The binder covers a largely helical surface of its target, a helix-turn-helix domain-containing protein, where aromatic and aliphatic side chains lie among charged ones and neighbouring loops. It is an 88-residue minibinder that meets this surface with its second and third helices.

Target sequence: MEEIMNDKWIGIDEAAEYLGIKTVTLRSWIRNGKEDLPAQKIGKQWKFKISELDEWVKSGKSAD

Starting binder: NNNLLLAGGTPEERLRFAEDNLEVNTDNAIVITRHLDRLIREDGIVARRTGSRRAIRRYRKLVRRAPGIIRRLQRKAARAARAVRAAQ

The two are predicted to dock like this:
């Protein structure tokens, strides 16, 4: 299960739901330059990996 | 006194900005702490089930680091709260 989640990019709505925040909050994090936030822009859309979000939380970089 | 005014908009705009920032930082502290607690529990389950030395080290490292992460989240929310009081 963790391996399957690690293999795909998810959009901003799914990433926000995974973190337990509103999508507007996650957009604010991107806009305000949380540099260590593992967001990549692919075309016109922000994309995330769940494994990278978990490591970002575990590392404490989300607290910066 | 006009000489003191000119950064960051009107007093009402500065207060609203500070209040919004407090809301964001308070939500971050709550939500990220909850998410971190879940990840700690998950790592602990894996360590107990597998007995793997790698899994045990990962779990123990996370347990050791988590209070500092939570304190940083709380300090950031506290700074935002002070900024609201200063803007009133």

All structures and binding effects described here are computed predictions, not measurements. Each round is compared with the reference, the best design so far, beginning with the starting binder. Residues belong to the binder unless marked as the target's.

## Round 1: N28T and E42R

Can you tell me what N28T and E42R do to affinity for the target?

Prediction: They raise it greatly, and this variant becomes the reference. On helix 2, T28 keeps the asparagine's packing against target W29 and adds a hydrogen bond to it. E42 has no lasting contact, whereas R42 forms a salt bridge with target D54, despite lying near the positive target K58. Either new interaction could explain the gain.

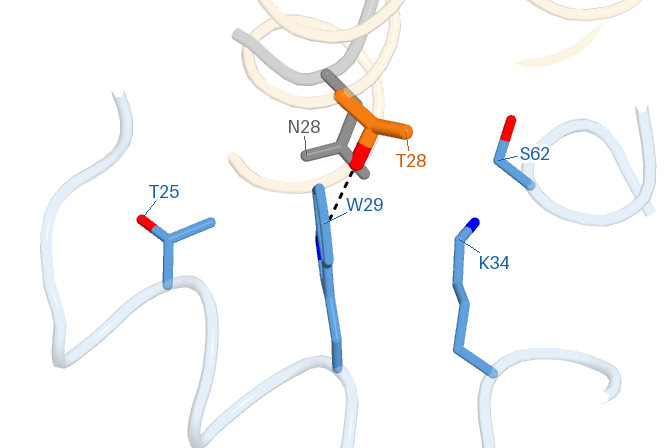
N28T beside target T25, W29, K34 and S62, with the old side chain gray, the new one orange and target residues blue. Here and below, any dashes link polar atoms that lie close in one sampled model; some don't hold up in repeat predictions, and the text doesn't count them.

## Round 2: V24F and R60I

Is the V24F/R60I variant worth pursuing for binding?

Prediction: No, it binds worse. V24 on helix 2 only grazes target S28 and W29, while phenylalanine rests against target W29 and K34. Position 60 on helix 3 has no stable contact either way. The added packing does not explain the loss.

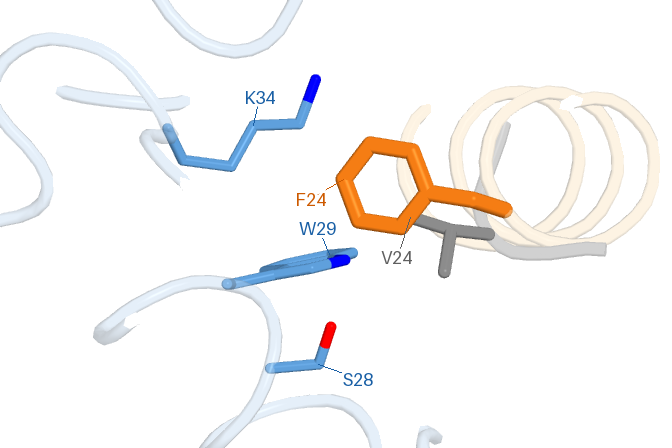
V24F with target S28, W29 and K34.

## Round 3: V24E and R42K

Could V24E and R42K give the binder a tighter hold on the target?

Prediction: No, the hold stays similar, and the reference stands. E24 skims the target much as valine does. K42 gives up the salt bridge to target D54, while V31 gains contact with target G20. This suggests that the bridge is dispensable in this combination.

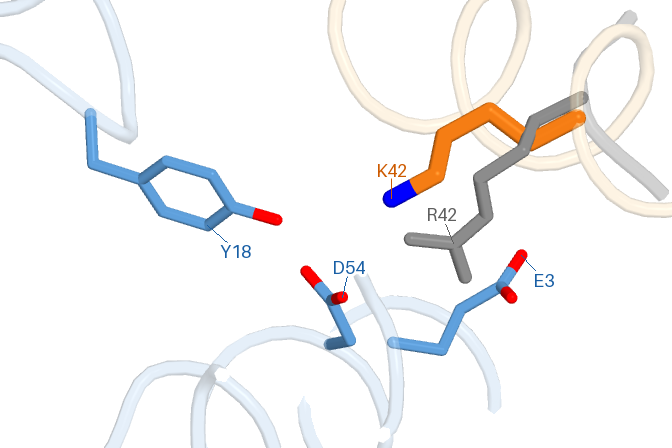
R42K with target E3, Y18 and D54.

## Round 4: L36F and L39G

What do L36F and L39G do to affinity?

Prediction: They lower it sharply. In the reference, both helix 2 leucines lie against target V57, and L39 also meets target D54 and K58. The variant cannot be placed reliably on the target. Glycine probably removes useful packing and may loosen the helix, while phenylalanine may crowd its site.

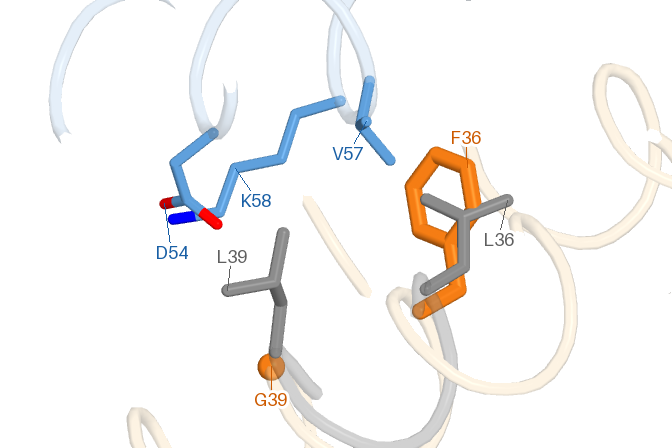
L36F and L39G with target D54, V57 and K58.

## Round 5: D43R and R58A

Is the D43R/R58A variant worth following up?

Prediction: No, it binds far worse, and its bound position is uncertain. D43 on helix 2 forms a salt bridge with target K58, so arginine there could turn attraction into repulsion. R58A on helix 3 removes a positive charge near that same lysine, but any relief fails to rescue the pair.

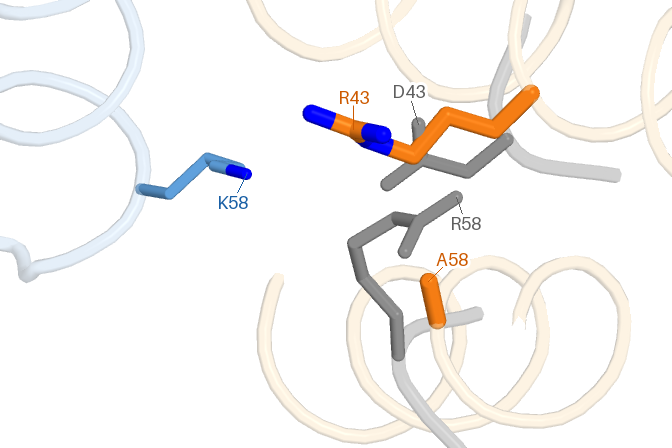
D43R and R58A with target K58.

## Round 6: R65P and K76R

Could R65P and K76R tighten the binder's hold?

Prediction: No, the hold is much looser. On helix 3, P65 loses arginine's hydrogen bond to the backbone of target S59. R76 trades a hydrogen bond to the backbone of target D64 for packing against target A63, and stays near the like-charged target K34. Elsewhere, D43 loses its salt bridge and L39 its contact with target V57. Proline may distort the helix, though its effect is not isolated.

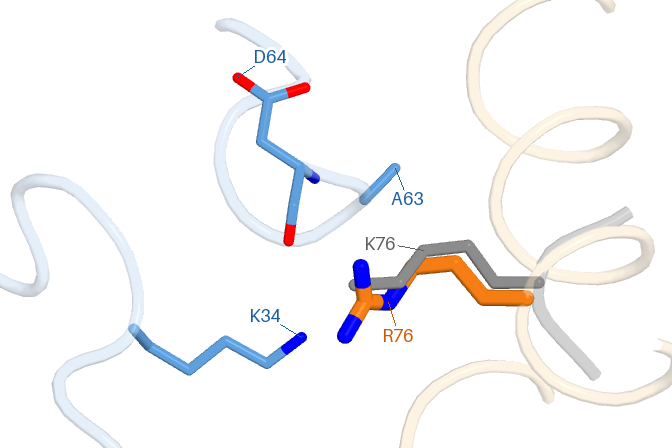
K76R with target K34, A63 and D64.

## Round 7: V24N and L39Y

How do V24N and L39Y change affinity for the target?

Prediction: They lower it greatly, leaving no dependable model of the complex. V24 is peripheral, whereas L39 sits against target D54, V57 and K58. A tyrosine ring may be too bulky for that spot, although asparagine could contribute to the loss.

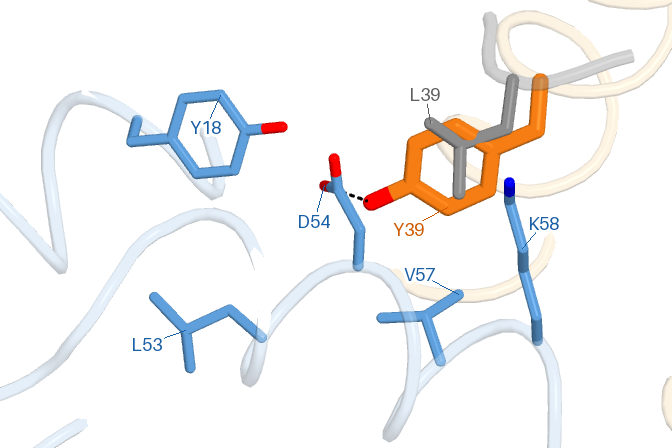
L39Y with target Y18, L53, D54, V57 and K58.

## Round 8: D43E and R65K

Is the D43E/R65K variant worth pursuing for binding?

Prediction: Yes, it binds better and becomes the reference. E43 keeps the salt bridge to target K58 with a longer side chain. K65 hydrogen-bonds to the backbone of target K58, where arginine reaches that of target S59. R42 also no longer sits close to the target lysine's charge. A better arrangement around that lysine may account for the gain.

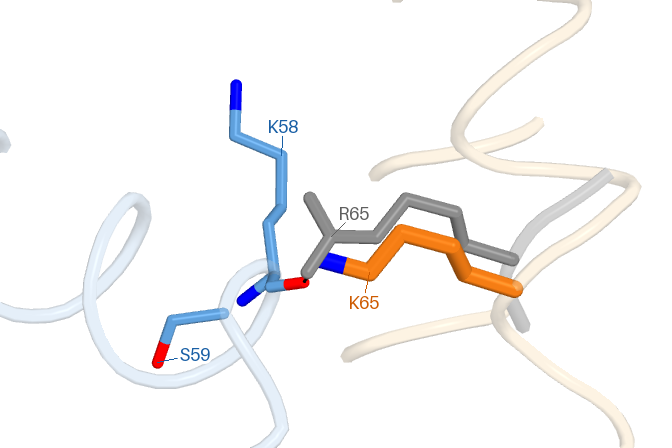
R65K with target K58 and S59.

## Round 9: F17E and D27T

Could F17E and D27T give the binder a firmer grip?

Prediction: No, the grip loosens. On helix 2, position 17 has no persistent target contact, and position 27 only brushes target T25, before and after. V31 loses target L19, I32 shifts from target W29 to W56, and R72 gains a salt bridge with target D64. These mixed changes offer no clear cause.

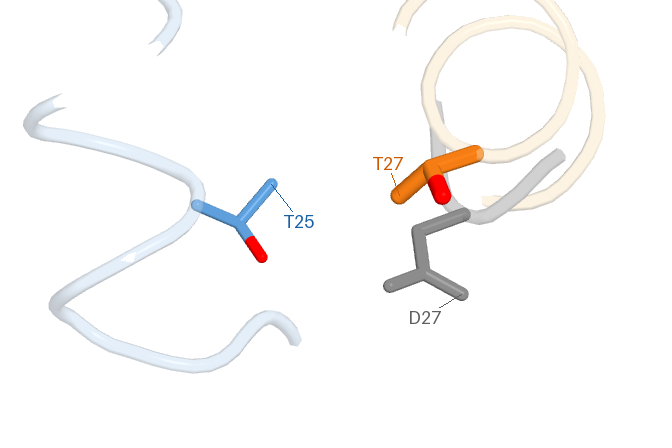
D27T with target T25.

## Round 10: L62F and K65M

Can you tell me what L62F and K65M do to affinity?

Prediction: They lower it. On helix 3, F62 leans on target K58 just as leucine does. Methionine, however, lacks the amino group that K65 offers to the backbone of target K58, and finds no lasting contact. Losing that hydrogen bond is a plausible cause, though the larger ring may also matter.

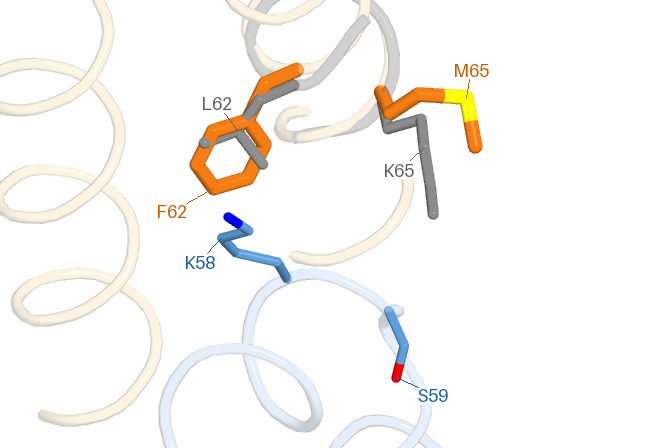
L62F and K65M with target K58 and S59.

## Round 11: I32R and L39Y

Is the I32R/L39Y variant worth taking further?

Prediction: No, it binds far worse, with no trustworthy placement on the target. I32 on helix 2 nestles against target W29, V57 and S62, a largely nonpolar patch that probably suits arginine poorly. L39Y again accompanies a large loss, but either mutation could be responsible.

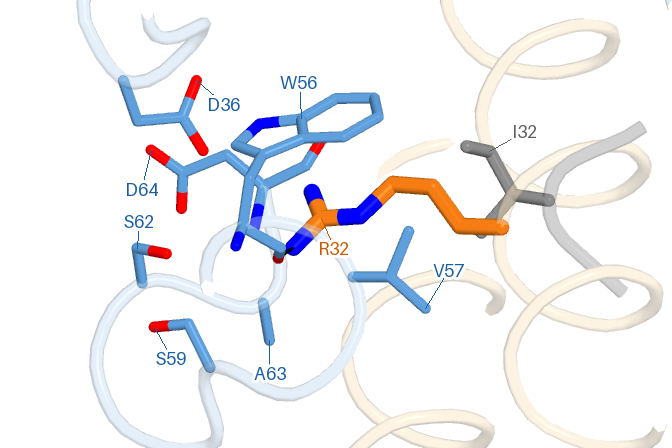
I32R with target residues including W56, V57, S62 and A63.

## Round 12: L39S and V46I

Could L39S and V46I strengthen the hold on the target?

Prediction: No, the hold is far weaker. S39 still touches target K58 but loses target D54 and V57. Further along helix 2, I46 loses valine's faint contact with target E3. The R42 salt bridge and K65 hydrogen bond also disappear, although R72 pairs with target D64. Small, polar serine probably cannot supply the packing that steadies this region.

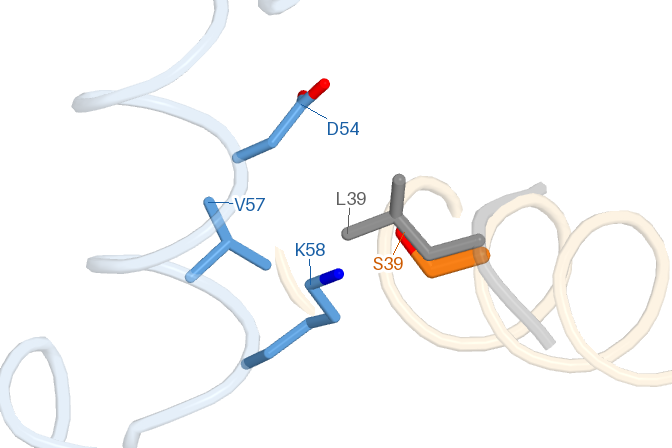
L39S with target D54, V57 and K58.

## Round 13: T28M and L39R

What happens to affinity with T28M and L39R?

Prediction: It falls steeply, and the bound arrangement is unresolved. Methionine lacks the hydroxyl of T28, which hydrogen-bonds to target W29. Arginine at position 39 would bring a positive charge beside target V57 and K58, plausibly a poor substitute for leucine's nonpolar packing.

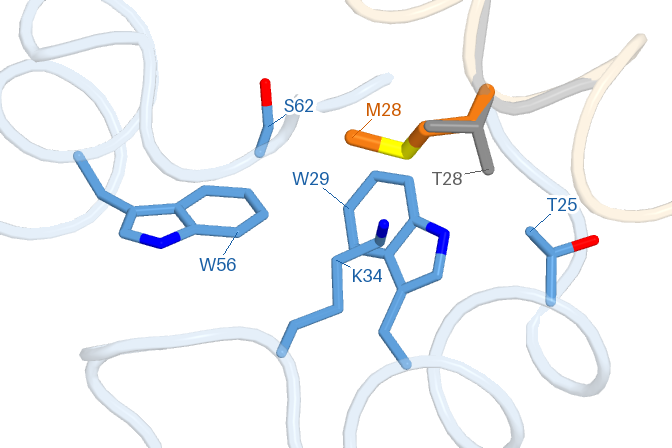
T28M, with the variant laid onto the earlier design's pose, beside target T25, W29, K34, W56 and S62.

## Round 14: N2E and L39I

Is the N2E/L39I variant worth pursuing for binding?

Prediction: No, it binds worse. On helix 1, E2 loses a glancing contact with target N32. I39 keeps leucine's partners, target D54, V57 and K58, while V31 loses target L19. Isoleucine's different branching may fit less well, but the contacts do not settle the cause.

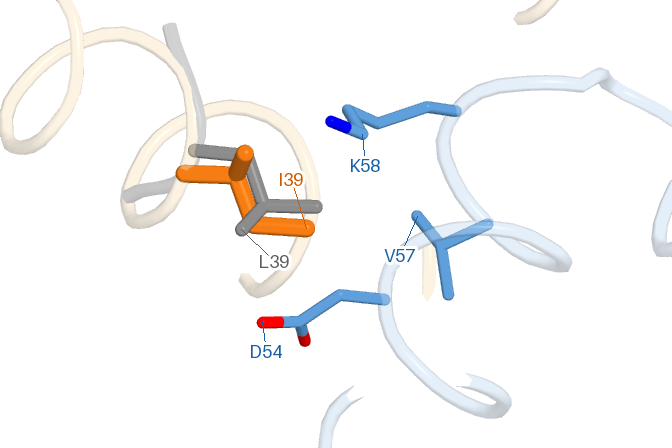
L39I with target D54, V57 and K58.

## Round 15: T28F and H35L

Could T28F and H35L give the binder a tighter hold?

Prediction: No, the hold stays similar, so neither is kept. F28 loses the hydrogen bond to target W29 but spreads across target W29, K34, W56 and S62. Also on helix 2, L35 retains target L19 and V57 but loses histidine's packing against target Y18 and hydrogen bond to target D54. Neighbouring contacts shift too, and broader packing may offset the lost polar interactions.

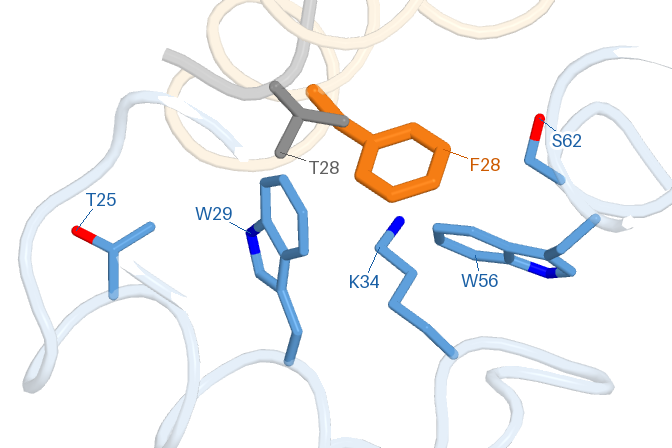
T28F with target T25, W29, K34, W56 and S62.

## Round 16: V31G and H35Q

What do V31G and H35Q do to affinity for the target?

Prediction: They raise it greatly, making this variant the reference. Q35 preserves histidine's packing and its hydrogen bond to target D54, and adds one to target Y18. G31 gives up most of valine's contact with target L19 and I21, but D27 now lies against target I21 and K22 and hydrogen-bonds to the latter's backbone. Glycine may let helix 2 approach this target loop more closely, though neither mutation is tested alone.

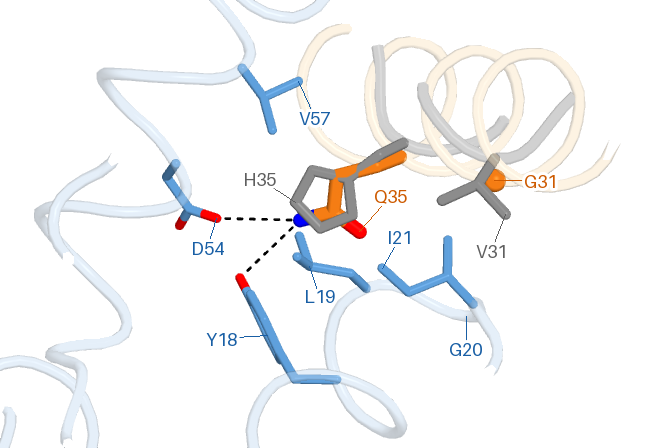
H35Q and V31G with target Y18, L19, G20, I21, D54 and V57.

## Round 17: K65Y and R72K

Is the K65Y/R72K variant worth following up?

Prediction: Not for binding, which is about unchanged, so the reference stays. Y65 loses the hydrogen bond to the backbone of target K58, while K72, also on helix 3, keeps arginine's contact with target A63. That hydrogen bond therefore seems dispensable here, and its loss alone may not explain round 10.

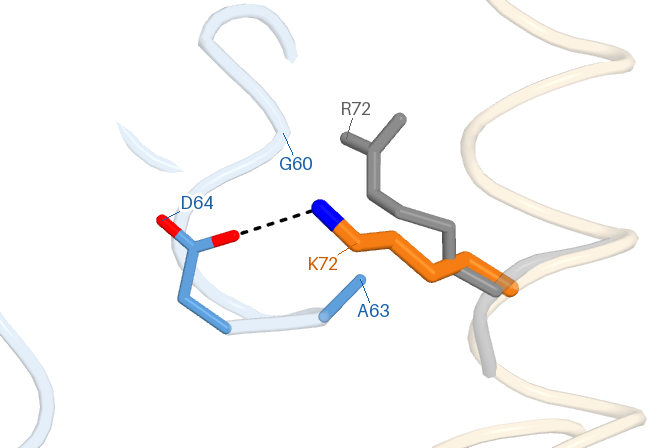
R72K with target G60, A63 and D64.

## What does this target want from a binder?

The best design overall comes from round 16 and carries N28T, V31G, H35Q, E42R, D43E and R65K. It is predicted to bind far better than the start, with a confidently modelled interface.

Final binder: NNNLLLAGGTPEERLRFAEDNLEVNTDTAIGITRQLDRLIRREGIVARRTGSRRAIRRYRKLVRKAPGIIRRLQRKAARAARAVRAAQ

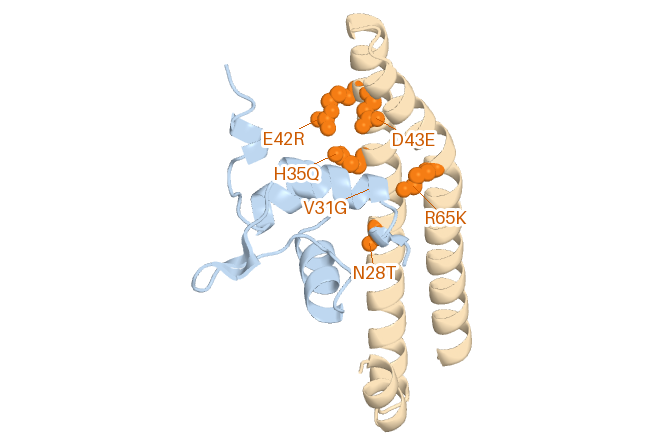
The whole final complex, with the target pale blue, the binder pale orange and side chains that differ from the start as orange spheres.

The predictions favor a nonpolar centre on helix 2, with I32, L36 and L39 gathered around target V57. Leucine at position 39 has the strongest support: every variant replacing it fares worse, isoleucine least so, although each carries another mutation.

Around that centre, they favor hydrogen-bonding side chains, T28 for target W29 and Q35 for target Y18 and D54, along with glycine at position 31 beside the target loop. R42 and E43 complement the charges of target D54 and K58, though the R42 bridge appears optional. On helix 3, L62, I69 and L73 add packing, while positions 65 and 72 tolerate some variation.

The predictions argue against tiny, polar, charged or aromatic replacements for L39. More tentatively, they disfavor arginine at positions 32 and 43, and proline at position 65.